The starting design was a nanobody (VHH) of 118 residues, set against an acyl-CoA thioesterase from Lujinxingiaceae.

Target sequence: MNKNSPFQIEITVRGYELDAFNHVNHAVYLQYFEHARWMAFKELGLDALSEAGLAFVVRRAAVDYFEPARLFDELYVRLWIERAGTTSLTFGQDLVRKNDQQVLALAEIVAVCIGANGRPHPLPQQWKQAS

Starting nanobody: EVQLQESGGGLVQAGGSLRLSCAASGSISSDYHAGWYRQAPGKQREVVAVISSRGRTAYVDSVKGRFTISRDNAKNTVYLQMNSLKPEDTAVYYCNVKKAGYYGPQEWGKGTLVTVSS

Modelled complex:
Amino acid sequence: MNKNSPFQIEITVRGYELDAFNHVNHAVYLQYFEHARWMAFKELGLDALSEAGLAFVVRRAAVDYFEPARLFDELYVRLWIERAGTTSLTFGQDLVRKNDQQVLALAEIVAVCIGANGRPHPLPQQWKQAS
Amino acid sequence: EVQLQESGGGLVQAGGSLRLSCAASGSISSDYHAGWYRQAPGKQREVVAVISSRGRTAYVDSVKGRFTISRDNAKNTVYLQMNSLKPEDTAVYYCNVKKAGYYGPQEWGKGTLVTVSS
Repeated sequence: MNKNSPFQIEITVRGYELDAFNHVNHAVYLQYFEHARWMAFKELGLDALSEAGLAFVVRRAAVDYFEPARLFDELYVRLWIERAGTTSLTFGQDLVRKNDQQVLALAEIVAVCIGANGRPHPLPQQWKQAS
Repeated sequence: EVQLQESGGGLVQAGGSLRLSCAASGSISSDYHAGWYRQAPGKQREVVAVISSRGRTAYVDSVKGRFTISRDNAKNTVYLQMNSLKPEDTAVYYCNVKKAGYYGPQEWGKGTLVTVSS
């Protein structure tokens, strides 16, 4: 998956995600981004990672905030691989409102592959080709 | 307070290229996101491309691979390079800057017309 053909999910904003200004809390955007990564892992068959004792942990998340989402907004959460290092993946993600195509946030997420001992482990070959 | 002026629009044949510029009257360097929007007759204004204060970009699907947004903070200018233009790209193009942050204020340019003939 790349920026021109990203993985995508849809989310409808729920009431419990709102802050006191009736906007989605900015921290909830990180949960939307994480959910998209979980859904991509599921669709790409990452059970083999778990069976090998491998996991991804987030080292760094950076978010540029543009606009708040509101109750019942329909959102695309997109996900692509920006870079693949020896032990790390850098994900690009965005959050876009479906009705007007407004970009709400842009994000960069650095995840590290770790082994059962909790130490960095080389990326499986299939992830080096997914970019 | 920040004023925006677009330039570079005009008439071009399908397949051609144009470069839009948006000059800001004040500094837009580290604290502003910028973007290009367009509005065709009878339609709502839509986002074309955005560039964050940190340089991250996003594009509407219909322009991916054809348009490139960039910024030159030393010149307080935002650019849109438009290649492989199609008649459906015909619209008034607006520059926008928005102070970074969830509730930051924004400013709009007056627009520049792009007409793509078949």

All structures and binding effects here are model predictions, and experiments might show something different. Numbering runs sequentially along each chain, without an antibody scheme.

The nanobody sat over a target strand and the loop following it. Binder H33 in CDR1 and V50, S52, R54 and R56 in CDR2 gathered around target D64 and F66, while binder T57 hydrogen-bonded to target K3. In CDR3, K98 bonded to the backbone of target F66, Y102 lay between a target helix and the Y65 to P68 stretch, and Y103 reached target D19 and H23. The framework contributed too, with binder V47 against target Q101 and binder D61 paired with target R78.

## Mutant 1: I51P+T57R+A58G

In our computational screen, I51P+T57R+A58G was predicted to weaken binding sharply relative to the starting design. No reliable complex emerged. Binder I51 and A58 had only grazed the target, but proline and glycine may have unsettled the CDR2 backbone, and arginine would bring a positive charge near target K3. These effects could not be separated.

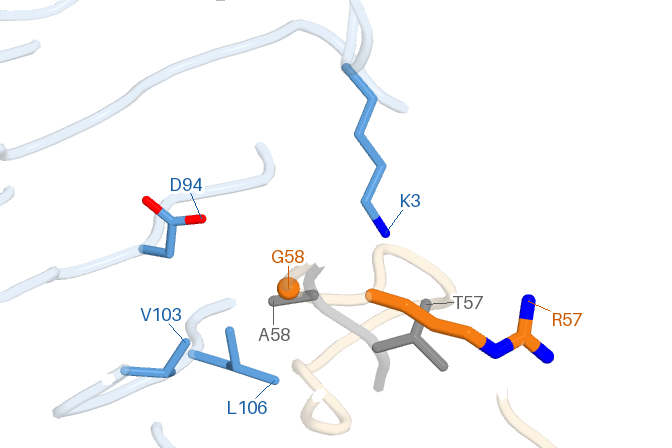
T57R and A58G are overlaid on the earlier pose, with old side chains gray, new ones orange, and target K3, D94, V103 and L106 blue. Dashes in these pictures mark polar contacts in a single prediction; the text goes by what most predictions agree on, which may be fewer bonds.

## Mutant 2: S52R+R56K+Y103V

Modeling suggested that, upon S52R+R56K+Y103V, the binder lost much of its affinity. Its placement became uncertain. Binder S52 and R56 had both bonded to target D64, and valine could not reproduce the hydrogen bonds from Y103 to target D19 and H23, so any of the three might have mattered.

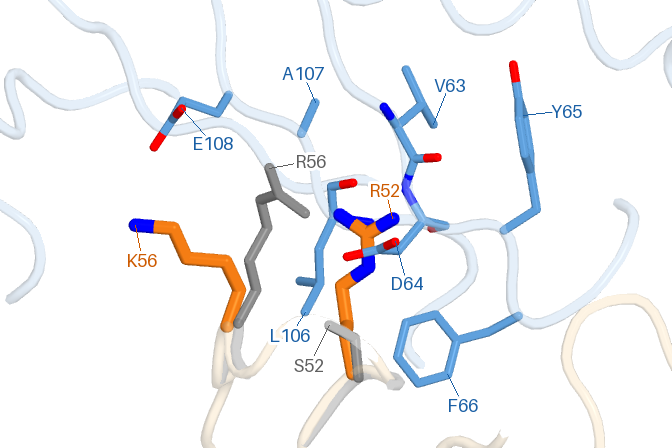
S52R and R56K are superimposed on the earlier pose near target D64, F66 and L106.

## Mutant 3: R56H

The predicted grip of the R56H variant loosened greatly, and the model could not settle on a binding mode. Arginine had formed a salt bridge with target D64 and rested against target L106. Histidine, shorter and mostly neutral, probably could not do both jobs.

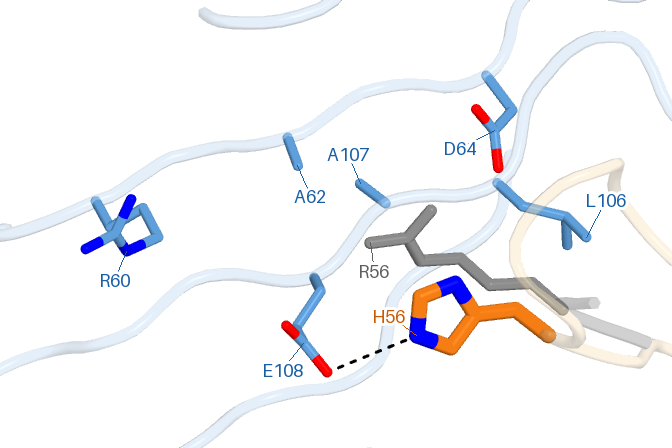
R56H is shown with target R60, D64 and L106.

## Mutant 4: Y103P

Y103P was predicted to weaken binding. Proline made no lasting target contact, whereas tyrosine had hydrogen-bonded to target D19 and H23 and leaned on the latter. Packing of binder R54 against target D64 and of binder Y102 against target E67 also disappeared, suggesting effects beyond the mutated site.

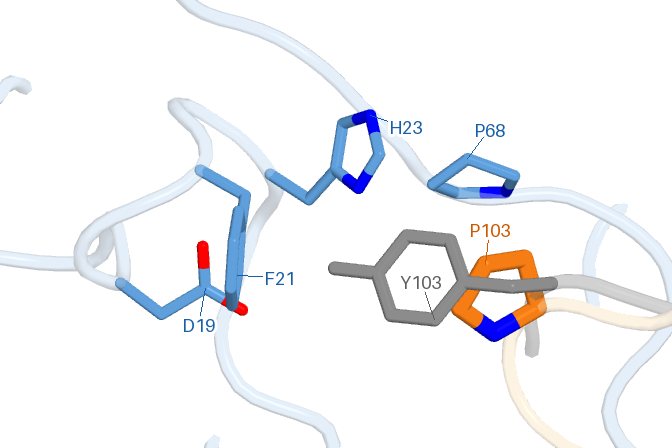
Y103P is shown with target D19, H23 and P68.

## Mutant 5: Y102S

Modeling suggested a large loss of affinity upon Y102S. No dependable pose remained. The tyrosine had nestled among target V24, H26, Y29, Y65, E67 and P68, hydrogen-bonding to Y29 and the V24 backbone. Serine kept a hydroxyl but was presumably too small to fill this pocket.

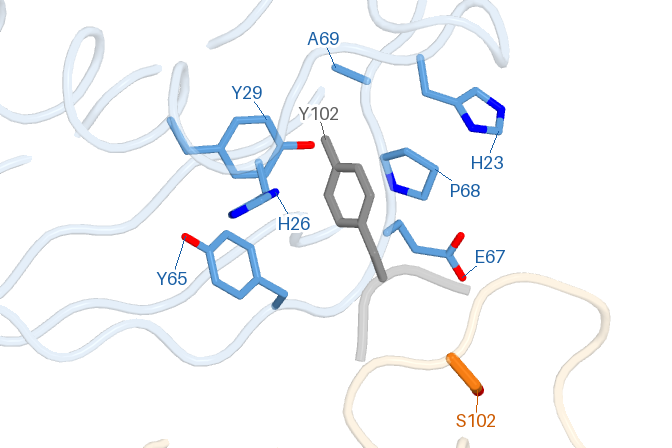
Y102S is overlaid on the earlier pose among target H26, Y29, Y65 and P68.

## Mutant 6: R56M

The computed grip of the R56M variant loosened markedly, leaving its position unresolved. Methionine offered a long side chain that might suit target L106, but no charge for target D64. This suggested that length alone could not replace arginine.

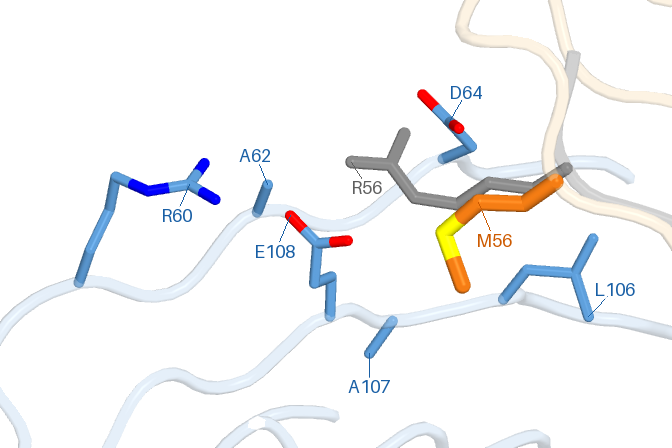
R56M appears beside target R60, D64 and L106.

## Mutant 7: T57D

In our screen, T57D was predicted to strengthen binding. This CDR2 position kept its backbone hydrogen bond to target K3, while its side-chain hydrogen bond became a salt bridge with the same lysine. Charge pairing was the likely benefit, and T57D was carried forward in the best design so far.

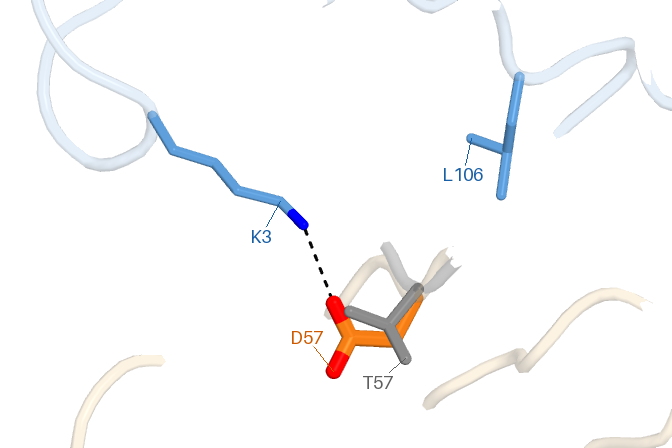
T57D is shown with target K3 and L106.

## Mutant 8: R56Y+Y102D

Modeling suggested that, upon R56Y+Y102D, affinity fell far below that of the T57D design. The binder could not be placed reliably. Tyrosine could not preserve the salt bridge to target D64, and aspartate would put a short, charged group near target Y29, Y65 and E67. Either change could have been costly.

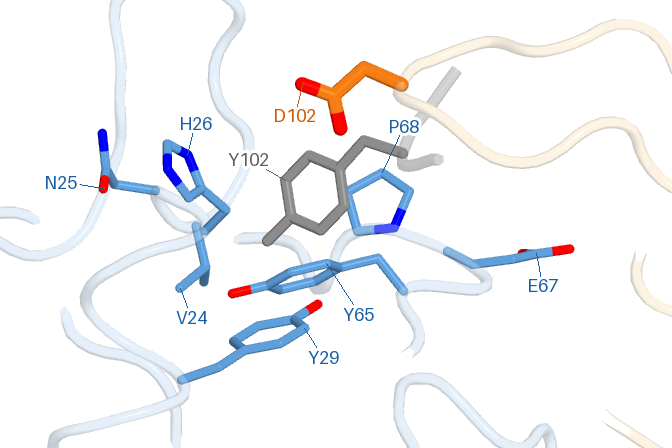
Y102D is superimposed on the earlier pose near target H26, Y29, Y65 and E67.

## Mutant 9: D57Y+Y102M

The predicted grip of the D57Y+Y102M variant tightened. Binder Y57 exchanged the salt bridge for packing against target K3, keeping the backbone hydrogen bond. Binder M102 gave up both of tyrosine's hydrogen bonds but still fitted against target H26, Y29, Y65, E67 and P68. Binder R56 also gained packing with target D64, as did binder Y103 with target P68.

Better packing may have outweighed the lost polar bonds, though neither mutation could be credited alone. Both joined the best design so far.

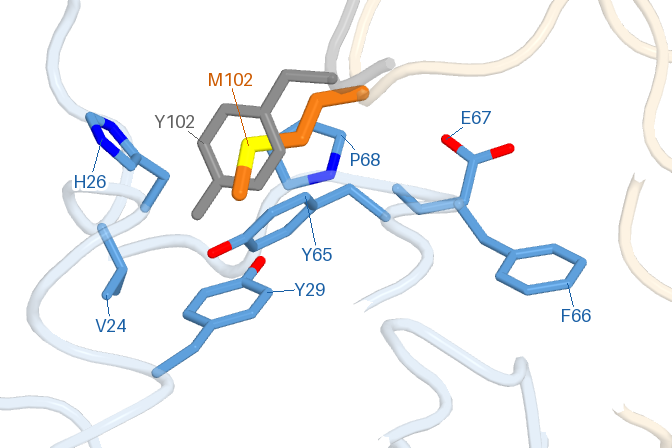
Y102M appears among target H26, Y29, Y65, E67 and P68.

## Mutant 10: S52R+Y57V+M102Q

S52R+Y57V+M102Q was predicted to weaken binding severely. Without a trustworthy complex, the causes stayed conjectural. Arginine may have crowded target D64 and F66, valine offered less surface to target K3, and glutamine brought a polar amide to the pocket that methionine had occupied.

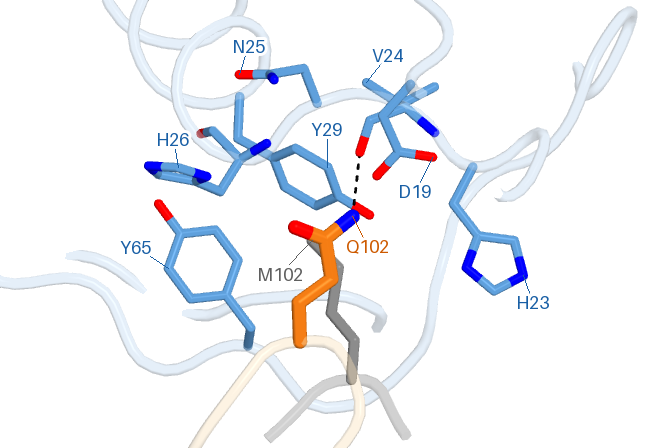
M102Q is shown with target V24, H26, Y29 and Y65.

## Mutant 11: V50I+Y57D

Modeling suggested that the binder lost affinity upon V50I+Y57D. Binder I50 kept valine's contacts with target F66 and V103 and added target L106. Binder D57 traded packing for the earlier salt bridge to target K3, while binder R56 lost its packing against target D64. The larger isoleucine may have shifted CDR2, or tyrosine may simply have suited position 57 better.

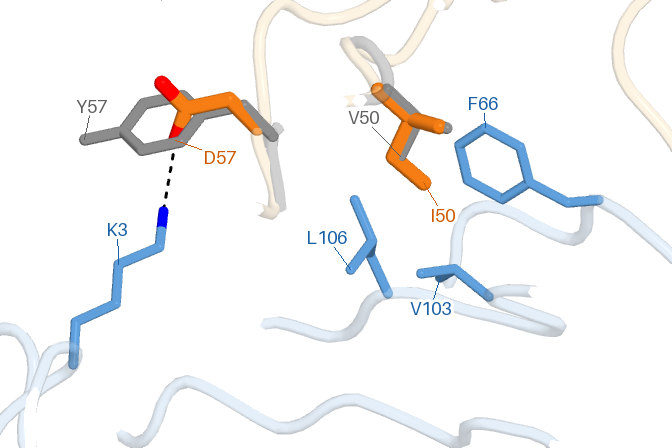
V50I and Y57D are shown with target K3, F66, V103 and L106.

## Mutant 12: R56T

The modeled grip of the R56T variant loosened greatly. Threonine hydrogen-bonded to target D64 but lost the salt bridge and the packing against target D64 and L106. Binder R54 formed its own salt bridge to that aspartate, apparently a poor substitute for arginine's combined charge and reach at position 56.

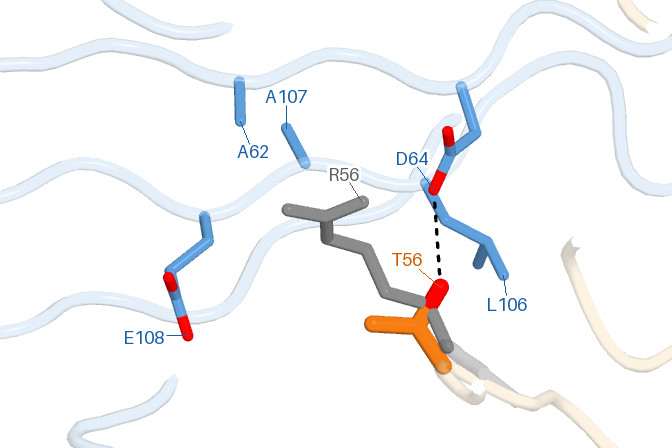
R56T appears beside target A62, D64 and L106.

## Mutant 13: Y57N+G101R

In our screen, Y57N+G101R was predicted to weaken binding. Asparagine replaced packing against target K3 with a side-chain hydrogen bond. In CDR3, R101 lost glycine's backbone hydrogen bond to target Y65 and only brushed the surface. Binder K98 gained a salt bridge to target E67, but binder Y37 lost a hydrogen bond to target Q102, and binder M102 lost its packing with target H26. These scattered losses may have added up.

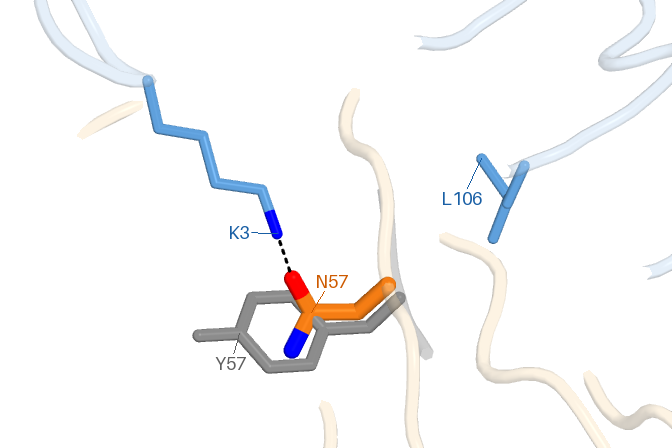
Y57N is shown with target K3 and L106.

## Mutant 14: I51V+K98R+Y103K

Modeling suggested a steep drop in affinity upon I51V+K98R+Y103K. Binder position 51 remained marginal to the interface. Binder R98 kept the bond to the target F66 backbone, packed against that residue and formed a salt bridge with target E67. Binder K103 still lay against target H23 but lost the hydrogen bond to it and the contact with target P68, while binder M102 lost target E67. Poorer CDR3 packing may have outweighed the new charge pair.

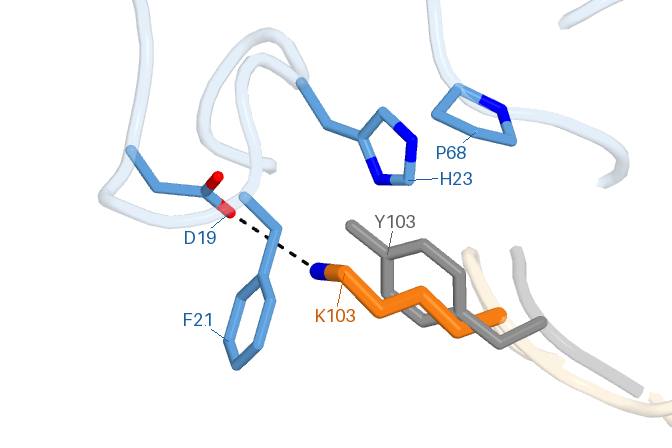
Y103K appears beside target D19, H23 and P68.

## Mutant 15: I51R+S52G+Y103W

The predicted grip of the I51R+S52G+Y103W variant loosened drastically, and no clear binding mode was found. Glycine removed the hydroxyl that had bonded to target D64, tryptophan may have fitted poorly between target H23 and P68, and arginine at position 51 may have disturbed the nanobody's own packing.

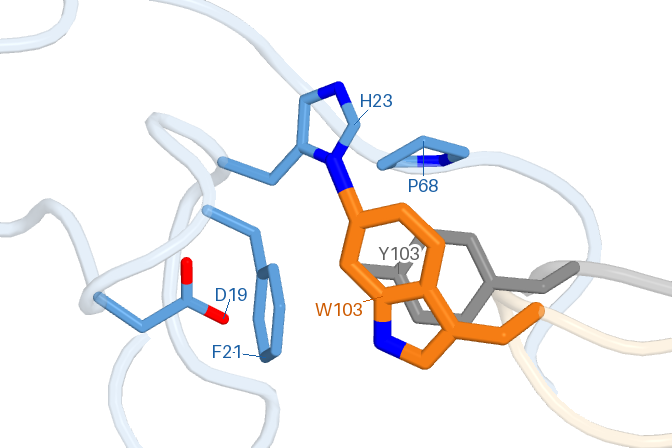
Y103W is shown with target D19, F21, H23 and P68.

## Mutant 16: K99R+G101D+Q106R

K99R+G101D+Q106R was predicted to strengthen binding. Binder R106 formed a salt bridge with target E67, which glutamine had scarcely reached, while binder K98 stopped packing against that glutamate. Position 99 made no persistent target contact before or after, and binder D101 lost glycine's backbone bond to target Y65. The new salt bridge was a plausible explanation, but it was never tested alone. All three CDR3 mutations entered the best design so far.

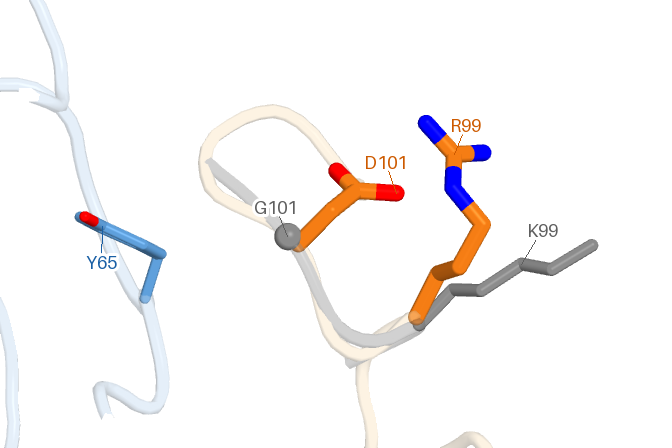
G101D and K99R are shown with target Y65.

## Mutant 17: S52T+R106H

Modeling suggested that, upon S52T+R106H, the binder lost a great deal of affinity. Threonine kept serine's contacts with target D64 and F66 and added target L106, while histidine reduced the salt bridge with target E67 to a hydrogen bond. Binder A58 and K98 gained packing against target L106 and F66, respectively. Lost charge or crowding may have contributed, but the contacts did not readily explain so large a drop.

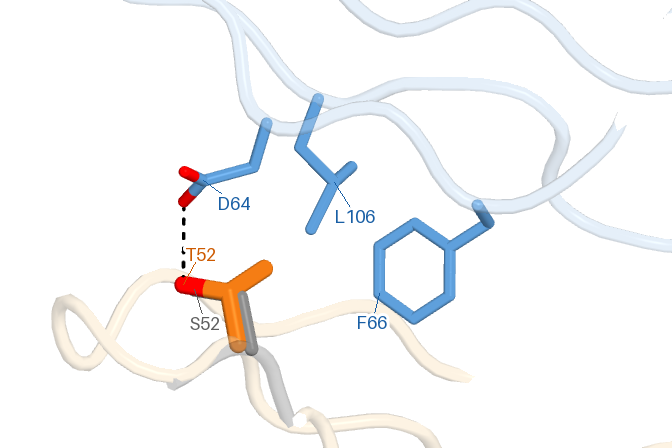
S52T appears beside target D64, F66 and L106.

## Mutant 18: S52V

The computed grip of the S52V variant loosened sharply, and the complex was no longer well defined. Serine had tucked against target D64 and F66 and hydrogen-bonded to the aspartate. Valine lacked the hydroxyl and added branched bulk, both probably unwelcome beside that carboxylate.

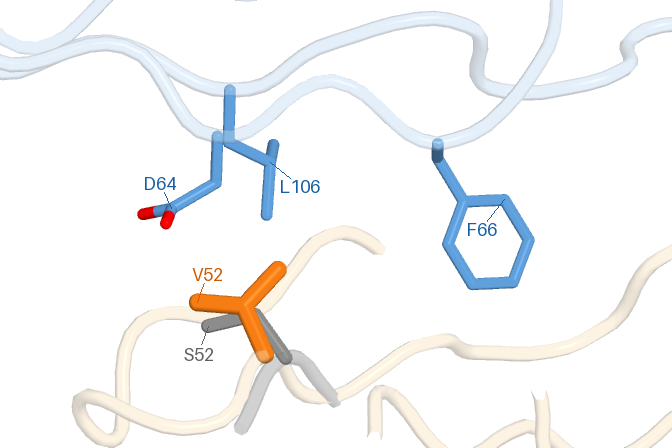
S52V is shown with target D64, F66 and L106.

## What the predictions favored

The best design overall was mutant 16, with predicted binding far better than at the start. It carried T57Y+K99R+G101D+Y102M+Q106R, and its interface was modeled with confidence.

Final nanobody: EVQLQESGGGLVQAGGSLRLSCAASGSISSDYHAGWYRQAPGKQREVVAVISSRGRYAYVDSVKGRFTISRDNAKNTVYLQMNSLKPEDTAVYYCNVKRADMYGPREWGKGTLVTVSS

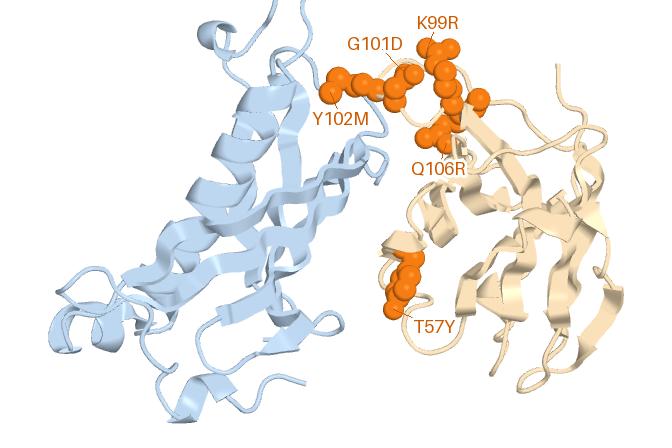
The final complex has the target in pale blue and the binder in pale orange, with side chains that differ from the start as orange spheres.

The predictions favored keeping the binder's cluster around target D64 and F66: a small hydrogen-bonding serine at position 52 and a long, positive arginine at 56, alongside H33, V50 and R54. Every mutant that altered 52 or 56 fared far worse. Binder position 57 was more adaptable toward target K3. Aspartate improved on threonine, and the best design used tyrosine packing, although that change was never isolated.

In CDR3, the models favored a sizeable, largely nonpolar side chain at 102, either methionine or tyrosine, against target H26, Y29, Y65 and P68. They also favored keeping tyrosine at 103 beside target H23. The best design held the target F66 backbone with K98 and paired R106 with target E67.

The changes to avoid, by these predictions, were added bulk at binder position 52, neutral residues at 56, proline at 103, and small or probably strongly polar residues at 102. An extra contact or salt bridge was no guarantee of better predicted binding when established interactions were lost along with it.